Scientist: The target is the NADH:ubiquinone oxidoreductase 30kDa subunit domain-containing protein from a Candidatus Bathyarchaeota archaeon.

Target sequence: MKPMAGKTSLEEAVEKLKAGIGAENVLEVKYQPPRNVFVLVKTEKLKDAVSYIMKNLNYQYVITITGVDLIKQNQMEVIYHLTDYSNTISLRVRIPRDNPKVPTITDIIPGATLYEREVHDMFGIVFEGHPNLVKLLLPDGWPEDLHPLRKDVTVQQIRERLEEERKKGVRGI

Starting nanobody, numbered sequentially: QVQLQESGGGLVQPGGSLRLSCAASGSVSRIVLTGWYRQPPGKQREWVATIFGFGGKQYADSVKGRFAISRDNAKNTVYLQMNDLKPEDTAVYYCNALIIRGDSWGQGTQVTVSS

Structure prediction before any mutation:
């Protein structure tokens, strides 16, 4: 009888993460072969999880940060894709869609600065403590409260809002 | 300013496919979104699909699953792949590029779906 195969490095990483931040704070785990795992954590444990993944698991590079509009659940999701150059842990948090806020991770991973600004542009998610949360991808003159990847924002609404802003600009010229 | 040139329209049988192209020139780096609109005979112009400068896509319910919008950044060209075409898709199709200071329209390309 041969021994059962050992755990993968990602399975070991998830077990260590659960031990490091408390297993009750890890809400879902979904492996996406060959080298990715998605891990949903309680939002209040976001920074602890990022710090643990970066410092204790040696996933020190942020590939990107993804926003998701879960309009049917009245939630937003933020996904932090952290890598050790071999594997990726995609760390997920969910927040209320109304007044969506998460702590910034820029004090842990300065390289997250531009990715958090992009998510703020597109979804209106506020990254509390971000050193410079201003528009990145949206052009000058774009309304501050218009977030084009929200599922309830239509092209017609965008056109109407931009026309309103042009009329304001014409008064000031 | 941005100039748009559409191509790819024509006559096709029901169930057929066409790919429309919208080539942009001029201040193309300032485009916030590019979209397709259509005007059926005797009807008002209606929105079909949009691709944002940052890559997001949106579709009208009437074309979801049949039409696909895409962009080739090297050619500054936006495409509308139209599959499973129906007589109701018969229209003049217009390309539109939106920038903050206004928008630009192409001259239109006729798509006719007829047996």
């Amino acid at each position: 009888m041969k021994p059962m195969a050992g755990k993968t490095s990602l399975e070991e990483a998830v077990e260590k993460l659960k031990a490091g931040i408390g297993a009750e704070n890890v809400l879902e785990v979904k492996y996406q072969p060959p080298r990715n795992v998605f891990v949903l954590v309680k939002t209040e444990k976001l920074k602890d999880a990022v710090s643990y993944i970066m410092k204790n698991l040696n996933y020190q590079y942020v590939i990107t940060i993804t926003g998701v509009d879960l309009i049917k659940q009245n939630q937003m999701e933020v996904i932090y894709h952290l890598t050790d150059y071999s594997n990726t842990i995609s760390l997920r948090v969910r927040i209320p869609r109304d007044n969506p806020k998460v702590p910034t991770i820029t004090d842990i991973i300065p390289g997250a600065t531009l990715y958090e600004r992009e998510v703020h542009d597109m979804f209106g998610i506020v990254f509390e403590g971000h050193p410079n949360l201003v528009k990145l991808l949206l052009p000058d003159g774009w309304p501050e409260d218009l977030h084009p990847l929200r599922k309830d924002v239509t092209v017609q609404q965008i056109r109407e809002r931009l026309e309103e802003e042009r009329k304001k600009g014409v008064r000031g010229i | 300013q941005v100039q748009l040139q559409e191509s790819g329209g024509g006559l096709v049988q029901p169930g057929g496919s066409l790919r429309l192209s919208c080539a942009a020139s001029g201040s193309v780096s300032r485009i916030v979104l590019t979209g397709w609109y259509r005007q059926p005979p005797g009807k008002q112009r209606e929105w079909v699909a949009t691709i944002f400068g940052f890559g997001g896509k949106q579709y009208a319910d009437s074309v979801k699953g049949r039409f696909a919008i895409s962009r080739d950044n090297a050619k500054n060209t936006v495409y509308l792949q139209m599959n499973d075409l129906k007589p109701e898709d018969t229209a003049v199709y217009y390309c539109n590029a939106l920038i903050i200071r206004g928008d630009s329209w192409g001259q239109g390309t006729q798509v006719t779906v007829s047996s």

All structures and binding effects here, however plausible, are computed rather than measured.

The first mutant carries Val32Ile, Ile100Tyr and Gly102Asp. The binder's Val32 rests on target Trp142. Ile100 meets target Pro139, Trp142 and Leu162 and makes a backbone hydrogen bond to Arg166, which Gly102 grazes. Is that a binding gain, a loss or neutral?

Colleague: Neutral, as predicted, so the baseline stays. Ile32 reaches target Pro139, Trp142 and Leu162, while Tyr100 trades that packing for a hydrogen bond to the Asp140 backbone. These changes may offset each other.

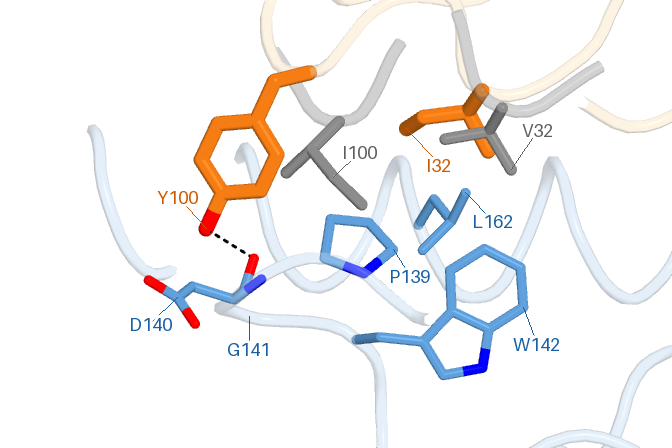
Ile100Tyr and Val32Ile near target Pro139, Trp142 and Leu162, with old side chains gray, new ones orange and target residues blue. In every panel, a dashed line is a polar contact in that particular model; the text counts only contacts that most of the models share.

Scientist: Do Ile100Val, Arg101Met and Asp103Arg make the binder stickier? In CDR3, Ile100 covers that nonpolar patch, Arg101 skims target Arg166, and Asp103 forms a salt bridge with target Arg159.

Colleague: No, it is predicted to be far less sticky, with no reliable pose. Putting a positive charge opposite target Arg159 is a plausible cause, though it isn't isolated.

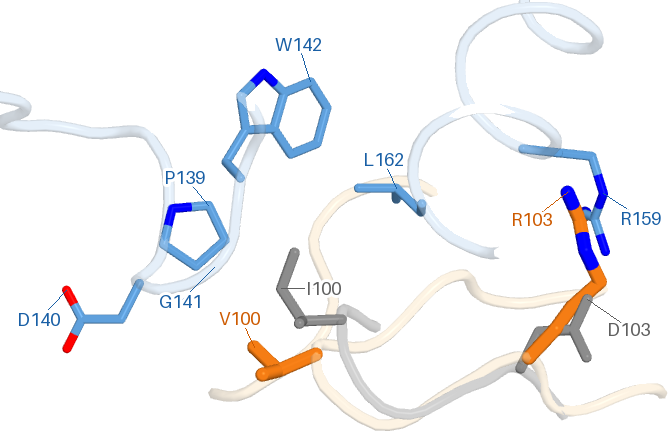
Ile100Val and Asp103Arg overlaid on the baseline pose, near target Trp142 and Arg159.

Scientist: What do Thr50Ile, Ile100Val and Gly102Glu do to engagement? Thr50 in CDR2 lies against target Val155, Ile100 against the Trp142 patch, and Gly102 near Arg166.

Colleague: Probably weaken it, and the pose is uncertain. The shorter valine may cover the patch less well, but either companion could be responsible.

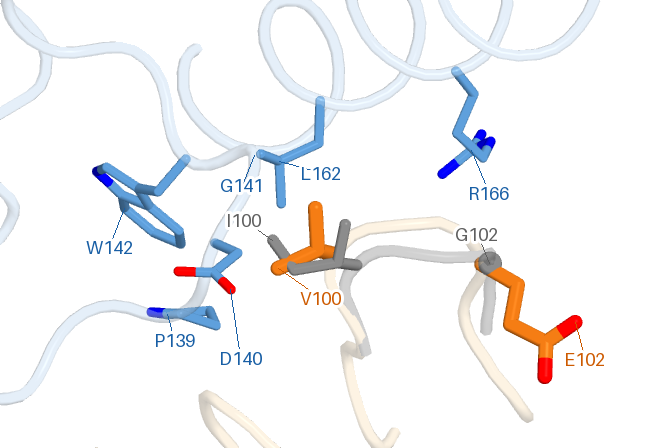
Ile100Val and Gly102Glu near target Trp142, Leu162 and Arg166.

Scientist: Assume Ile100Leu alone, at the residue touching target Pro139, Trp142 and Leu162. Is binding predicted to drop?

Colleague: No, it's predicted to stay level, leaving the baseline unchanged. Leu100 keeps target Pro139, Leu162 and the Arg166 bond, and exchanges Trp142 for Gly141. An equally sized nonpolar side chain apparently serves about as well.

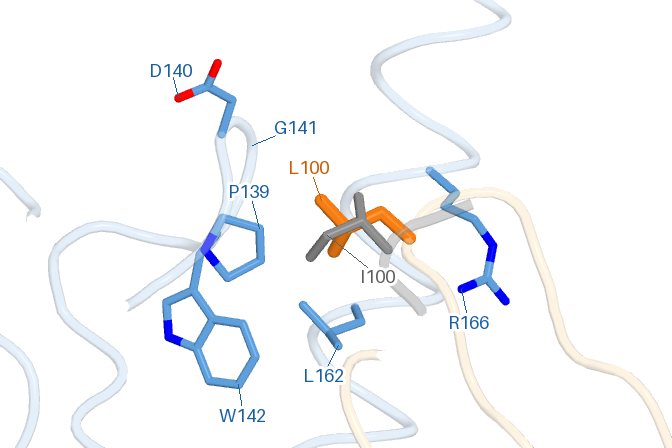
Ile100Leu beside target Pro139, Gly141, Trp142 and Leu162.

Scientist: Are Leu33Phe, Asn96Asp and Gly102Asp likely to reinforce the interaction? Leu33 in CDR1 brushes target Ile158, Asn96 hydrogen-bonds to target Arg159, and Gly102 brushes Arg166.

Colleague: No, they likely undermine it. Aspartates near arginines sound favorable, but there is no dependable pose to explain the result.

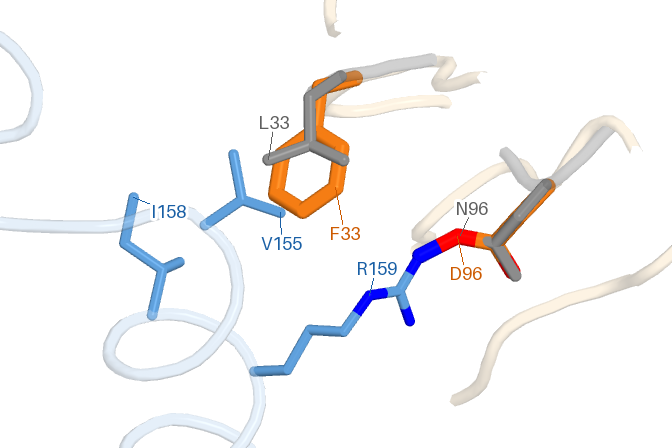
Leu33Phe and Asn96Asp near target Val155, Ile158 and Arg159.

Scientist: How would you label Leu33Ile, Asn96Gln and Leu98Tyr? Leu33 is at the edge of target Ile158, Asn96 bonds to Arg159, and Leu98 leans on target Arg159 and Leu162.

Colleague: A predicted loss, again without a trustworthy pose. Larger side chains at binder positions 96 and 98 may crowd this target helix.

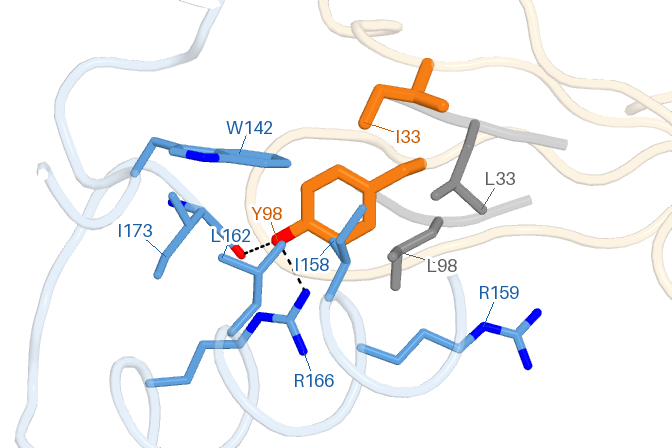
Leu98Tyr and Leu33Ile near target Ile158, Arg159 and Leu162.

Scientist: Is it stickier with Phe54Tyr, Arg101Gly and Asp103Asn? Phe54 in CDR2 nestles against target Met122, Pro148 and Leu149, Arg101 skims Arg166, and Asp103 pairs with Arg159.

Colleague: No, less sticky in the prediction, with placement unresolved. A hydroxyl among nonpolar residues, a looser loop or the missing charge could each contribute.

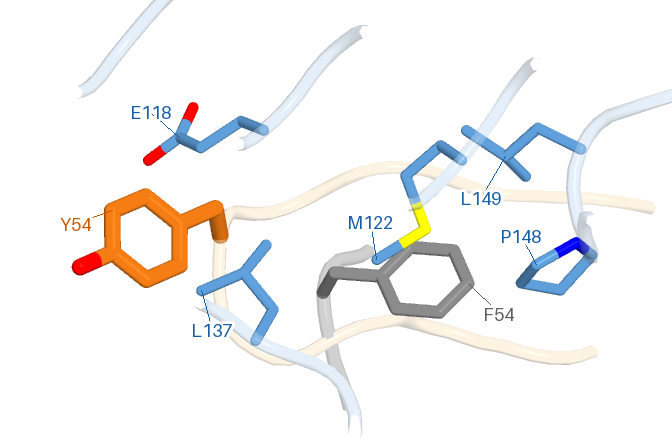
Phe54Tyr near target Met122, Pro148 and Leu149.

Scientist: Predict the consequence of Ile99Glu, Ile100Gln and Asp103Gln. Both isoleucines make backbone bonds to target Arg166, Ile100 also covers the Trp142 patch, and Asp103 pairs with Arg159.

Colleague: Probably weaker engagement. No convincing pose emerges, but giving up both nonpolar side chains and the salt bridge could account for it.

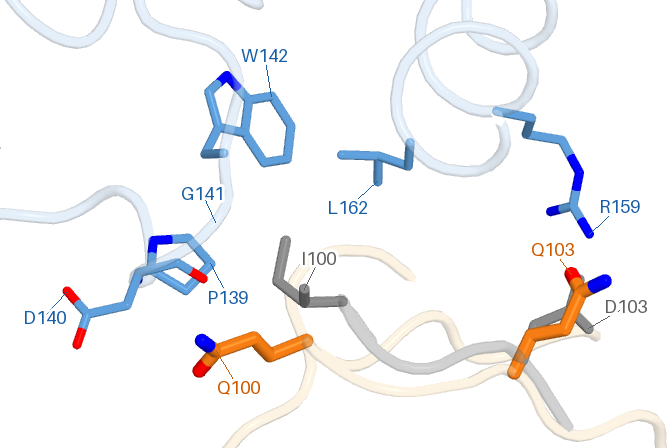
Ile100Gln and Asp103Gln overlaid on the baseline pose, near target Trp142, Arg159 and Leu162.

Scientist: Suppose we introduce Phe54Ile, Gln58Leu and Gly102Trp. Phe54 occupies the target's Met122 patch, Gln58 lightly contacts target Pro148 and Val153 through Val155, and Gly102 grazes Arg166. Does binding drop?

Colleague: Yes, it's predicted to drop sharply. Tryptophan in place of glycine might distort CDR3, but without a reliable pose the cause stays open.

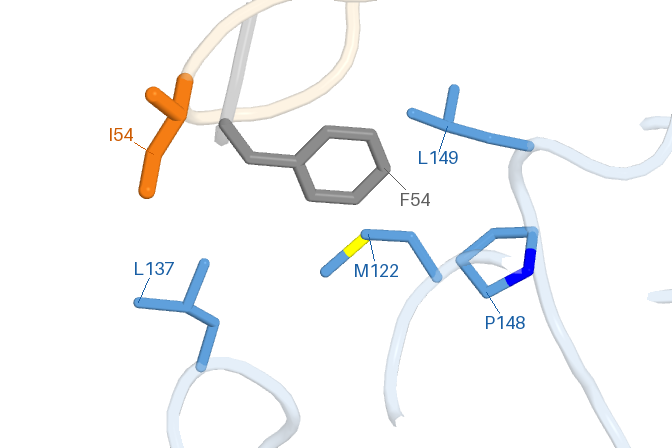
Phe54Ile overlaid on the baseline pose, near target Met122, Pro148 and Leu149.

Scientist: Would Leu33Phe, Thr50Trp and Ile100Tyr reinforce the interaction? The original residues meet target Ile158 faintly, Val155 and the Trp142 patch, respectively.

Colleague: No, it's likely undermined, and the pose is unsettled. Tyr100 was tolerated in the first mutant, so the added bulk at binder positions 33 and 50 is more suspect.

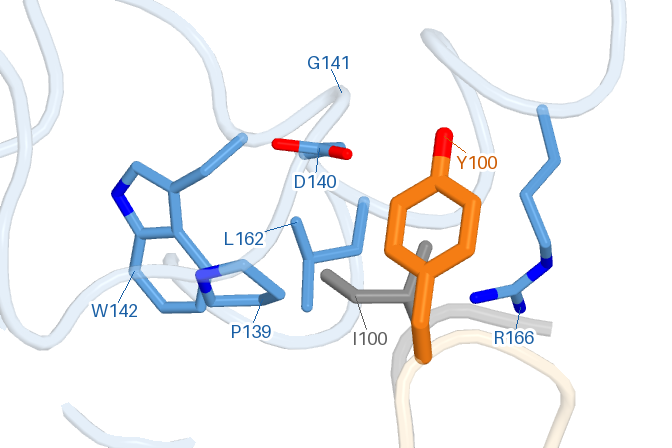
Ile100Tyr near target Pro139, Asp140 and Trp142.

Scientist: Gain, loss or neutral for Ile99Met alone? Ile99 contacts target Arg166 through a backbone hydrogen bond.

Colleague: A predicted gain, and this becomes the baseline. Met99 makes the same bond, so the contacts don't explain it. An unbranched side chain may let the loop settle more easily.

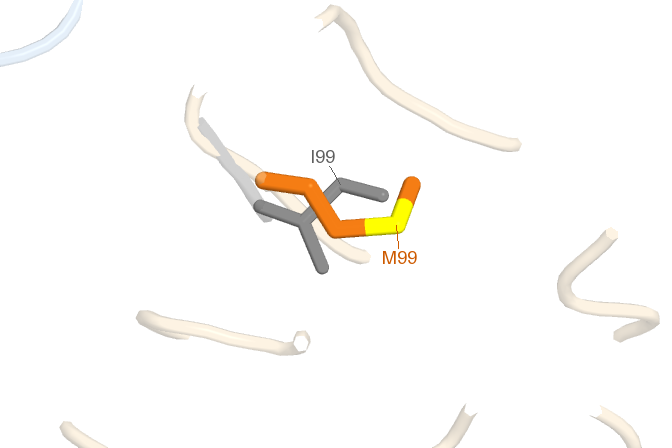
Ile99Met, with no target residue close enough to draw.

Scientist: Do Val32Ile, Gln58Lys and Gly102Ser make that baseline stickier? Val32 now touches target Pro139 and Trp142, Gln58 grazes Val153 and Val155, and Gly102 grazes Arg166.

Colleague: Yes, predicted stickier, and all three carry forward. Lys58 hydrogen-bonds to the backbone of target Pro148, Arg150 and Val153. The other two positions keep their contacts, while binder Ile100 loses target Leu162. Lysine's long reach and positive amine suit backbone carbonyls, making it the likeliest contributor, though it isn't tried alone.

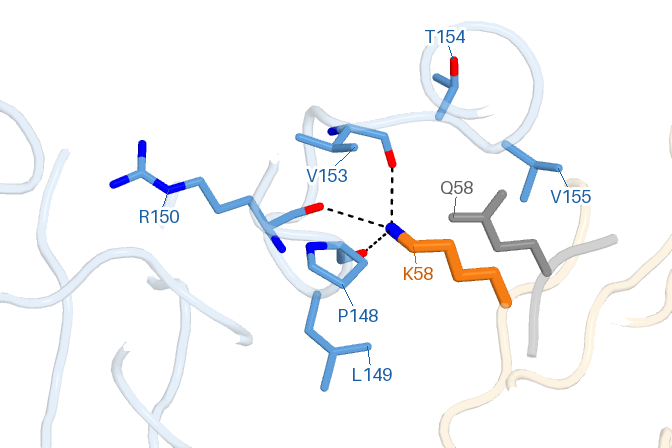
Gln58Lys beside target Pro148, Arg150 and Val153.

Scientist: What follows from Phe54Ile, Ile100Pro and Asp103Asn? Here Phe54 touches target Met122, Leu137, Leu138, Pro148 and Leu149, Ile100 touches Pro139 and Gly141, and Asp103 pairs with Arg159.

Colleague: Probably no change in engagement, so the baseline holds. Ile54 retains only target Met122 and Leu137, Pro100 shifts to Gly172 and Ile173, and Asn103 hydrogen-bonds to Arg159. New contacts with the target's tail may compensate. Neither Phe54Ile nor Asp103Asn is necessarily harmful, then, despite appearing in earlier predicted losses.

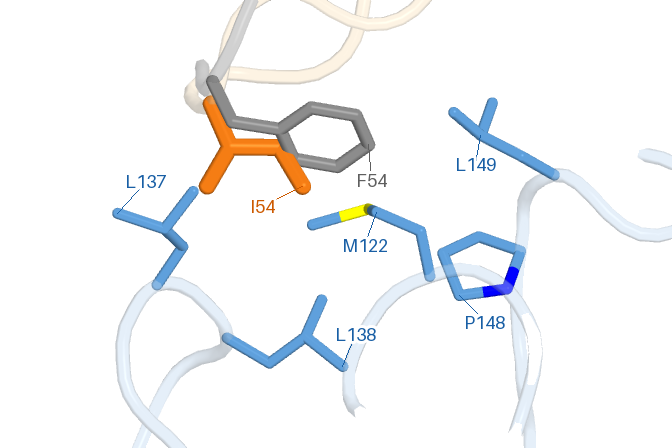
Phe54Ile near target Met122, Leu137, Pro148 and Leu149.

Scientist: Assume Arg30Ser, Ile100Met and Arg101Tyr. Arg30 has no lasting target contact, Ile100 rests on target Pro139 and Gly141, and Arg101 skims Arg166. Is binding predicted to drop?

Colleague: No, it's predicted to rise, giving a new baseline. Met100 spreads across target Gly141, Trp142, Leu162 and Glu165, with a backbone bond to Arg166. Tyr101 lies against Arg166 and also bonds to it through the backbone, while Ser30 stays uninvolved. Flexible methionine may fit the patch better, and tyrosine replaces a like charge beside an arginine, though their shares can't be separated.

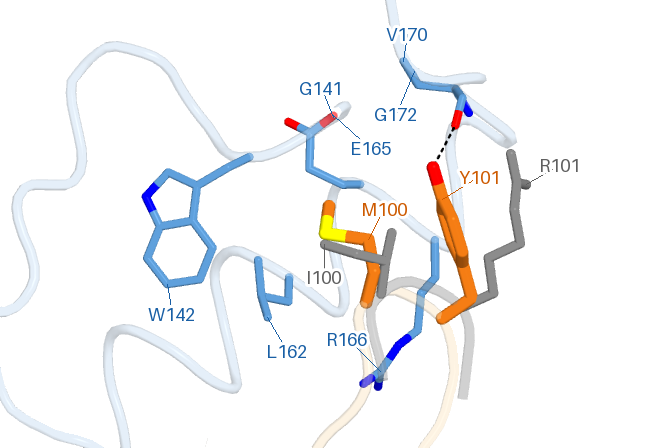
Ile100Met and Arg101Tyr near target Trp142, Leu162, Glu165 and Arg166.

Scientist: Is the interaction reinforced by Phe54His, Met100Ile and Tyr101Arg? Phe54 meets target Met122, Pro148 and Leu149, and the other two make the contacts you just described.

Colleague: No, it's likely undermined severely. His54 exchanges target Pro148 for Leu137, Ile100 loses Trp142 and Glu165, and Arg101 scarcely reaches Arg166. That fits the reverted pair mattering, but polar histidine in a nonpolar patch may also cost something.

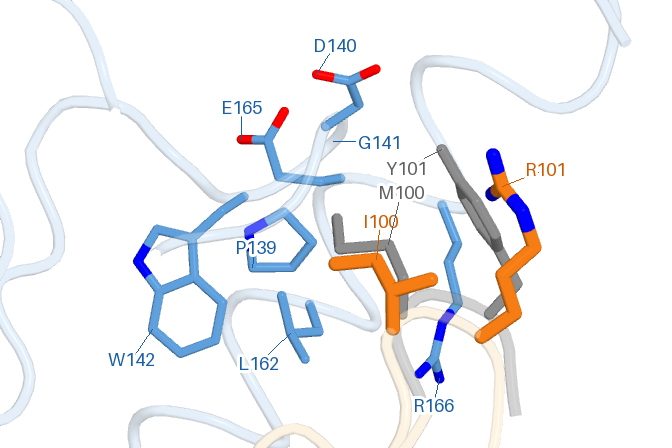
Met100Ile and Tyr101Arg near target Trp142, Glu165 and Arg166.

Scientist: How would you label Thr50Trp, Phe54His and Leu98His? Thr50 contacts target Val155, Phe54 the Met122 patch, and Leu98 target Arg159 and Leu162.

Colleague: A large predicted loss, with no credible pose. Tryptophan may be too bulky, and both histidines replace nonpolar packing residues.

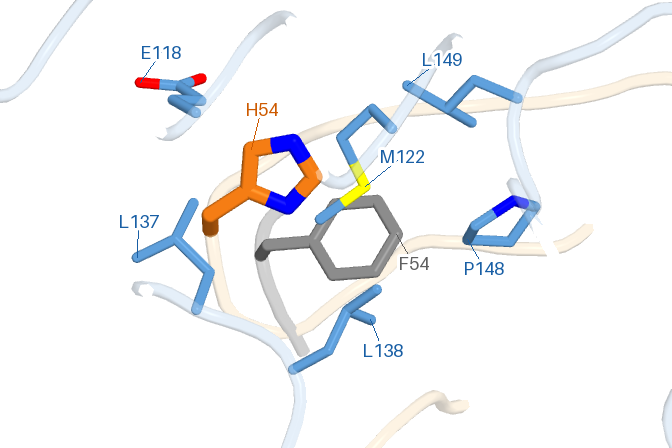
Phe54His near target Met122, Pro148 and Leu149.

Scientist: Which design comes out best overall?

Colleague: The one carrying Arg30Ser, Val32Ile, Gln58Lys, Ile99Met, Ile100Met, Arg101Tyr and Gly102Ser. It is predicted to bind far better than the start, with moderate confidence in its interface.

Final sequence: QVQLQESGGGLVQPGGSLRLSCAASGSVSSIILTGWYRQPPGKQREWVATIFGFGGKKYADSVKGRFAISRDNAKNTVYLQMNDLKPEDTAVYYCNALMMYSDSWGQGTQVTVSS

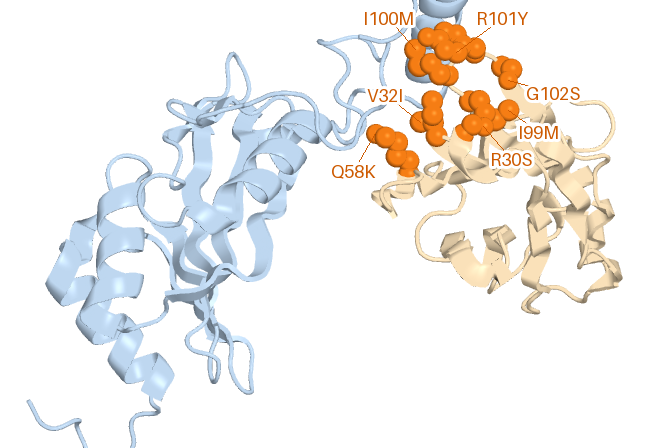
The final complex, with the target pale blue, the binder pale orange and side chains differing from the start as orange spheres.

Scientist: What does this target want from a binder?

Colleague: The predictions favor nonpolar coverage with well-placed polar anchors. The binder's Ile32 and Met100 cover the region around target Trp142, Phe52 and Phe54 cover Pro148 and Leu149, and Trp47 and Thr50 meet Val155. Lys58 supplies a long hydrogen-bond donor for the target's loop backbone.

Along the target's helix, the predictions favor Asn96 and Asp103 as partners for Arg159, with Leu98 against Arg159 and Leu162. The binder's backbone from Met99 to Ser102 holds target Arg166, with the aromatic Tyr101 alongside.

The cautions come from combined substitutions, so they are tentative: avoid positive charge at binder positions 101 and 103, large aromatics at 33, 50 and 102, and more polar replacements at 54 and 98.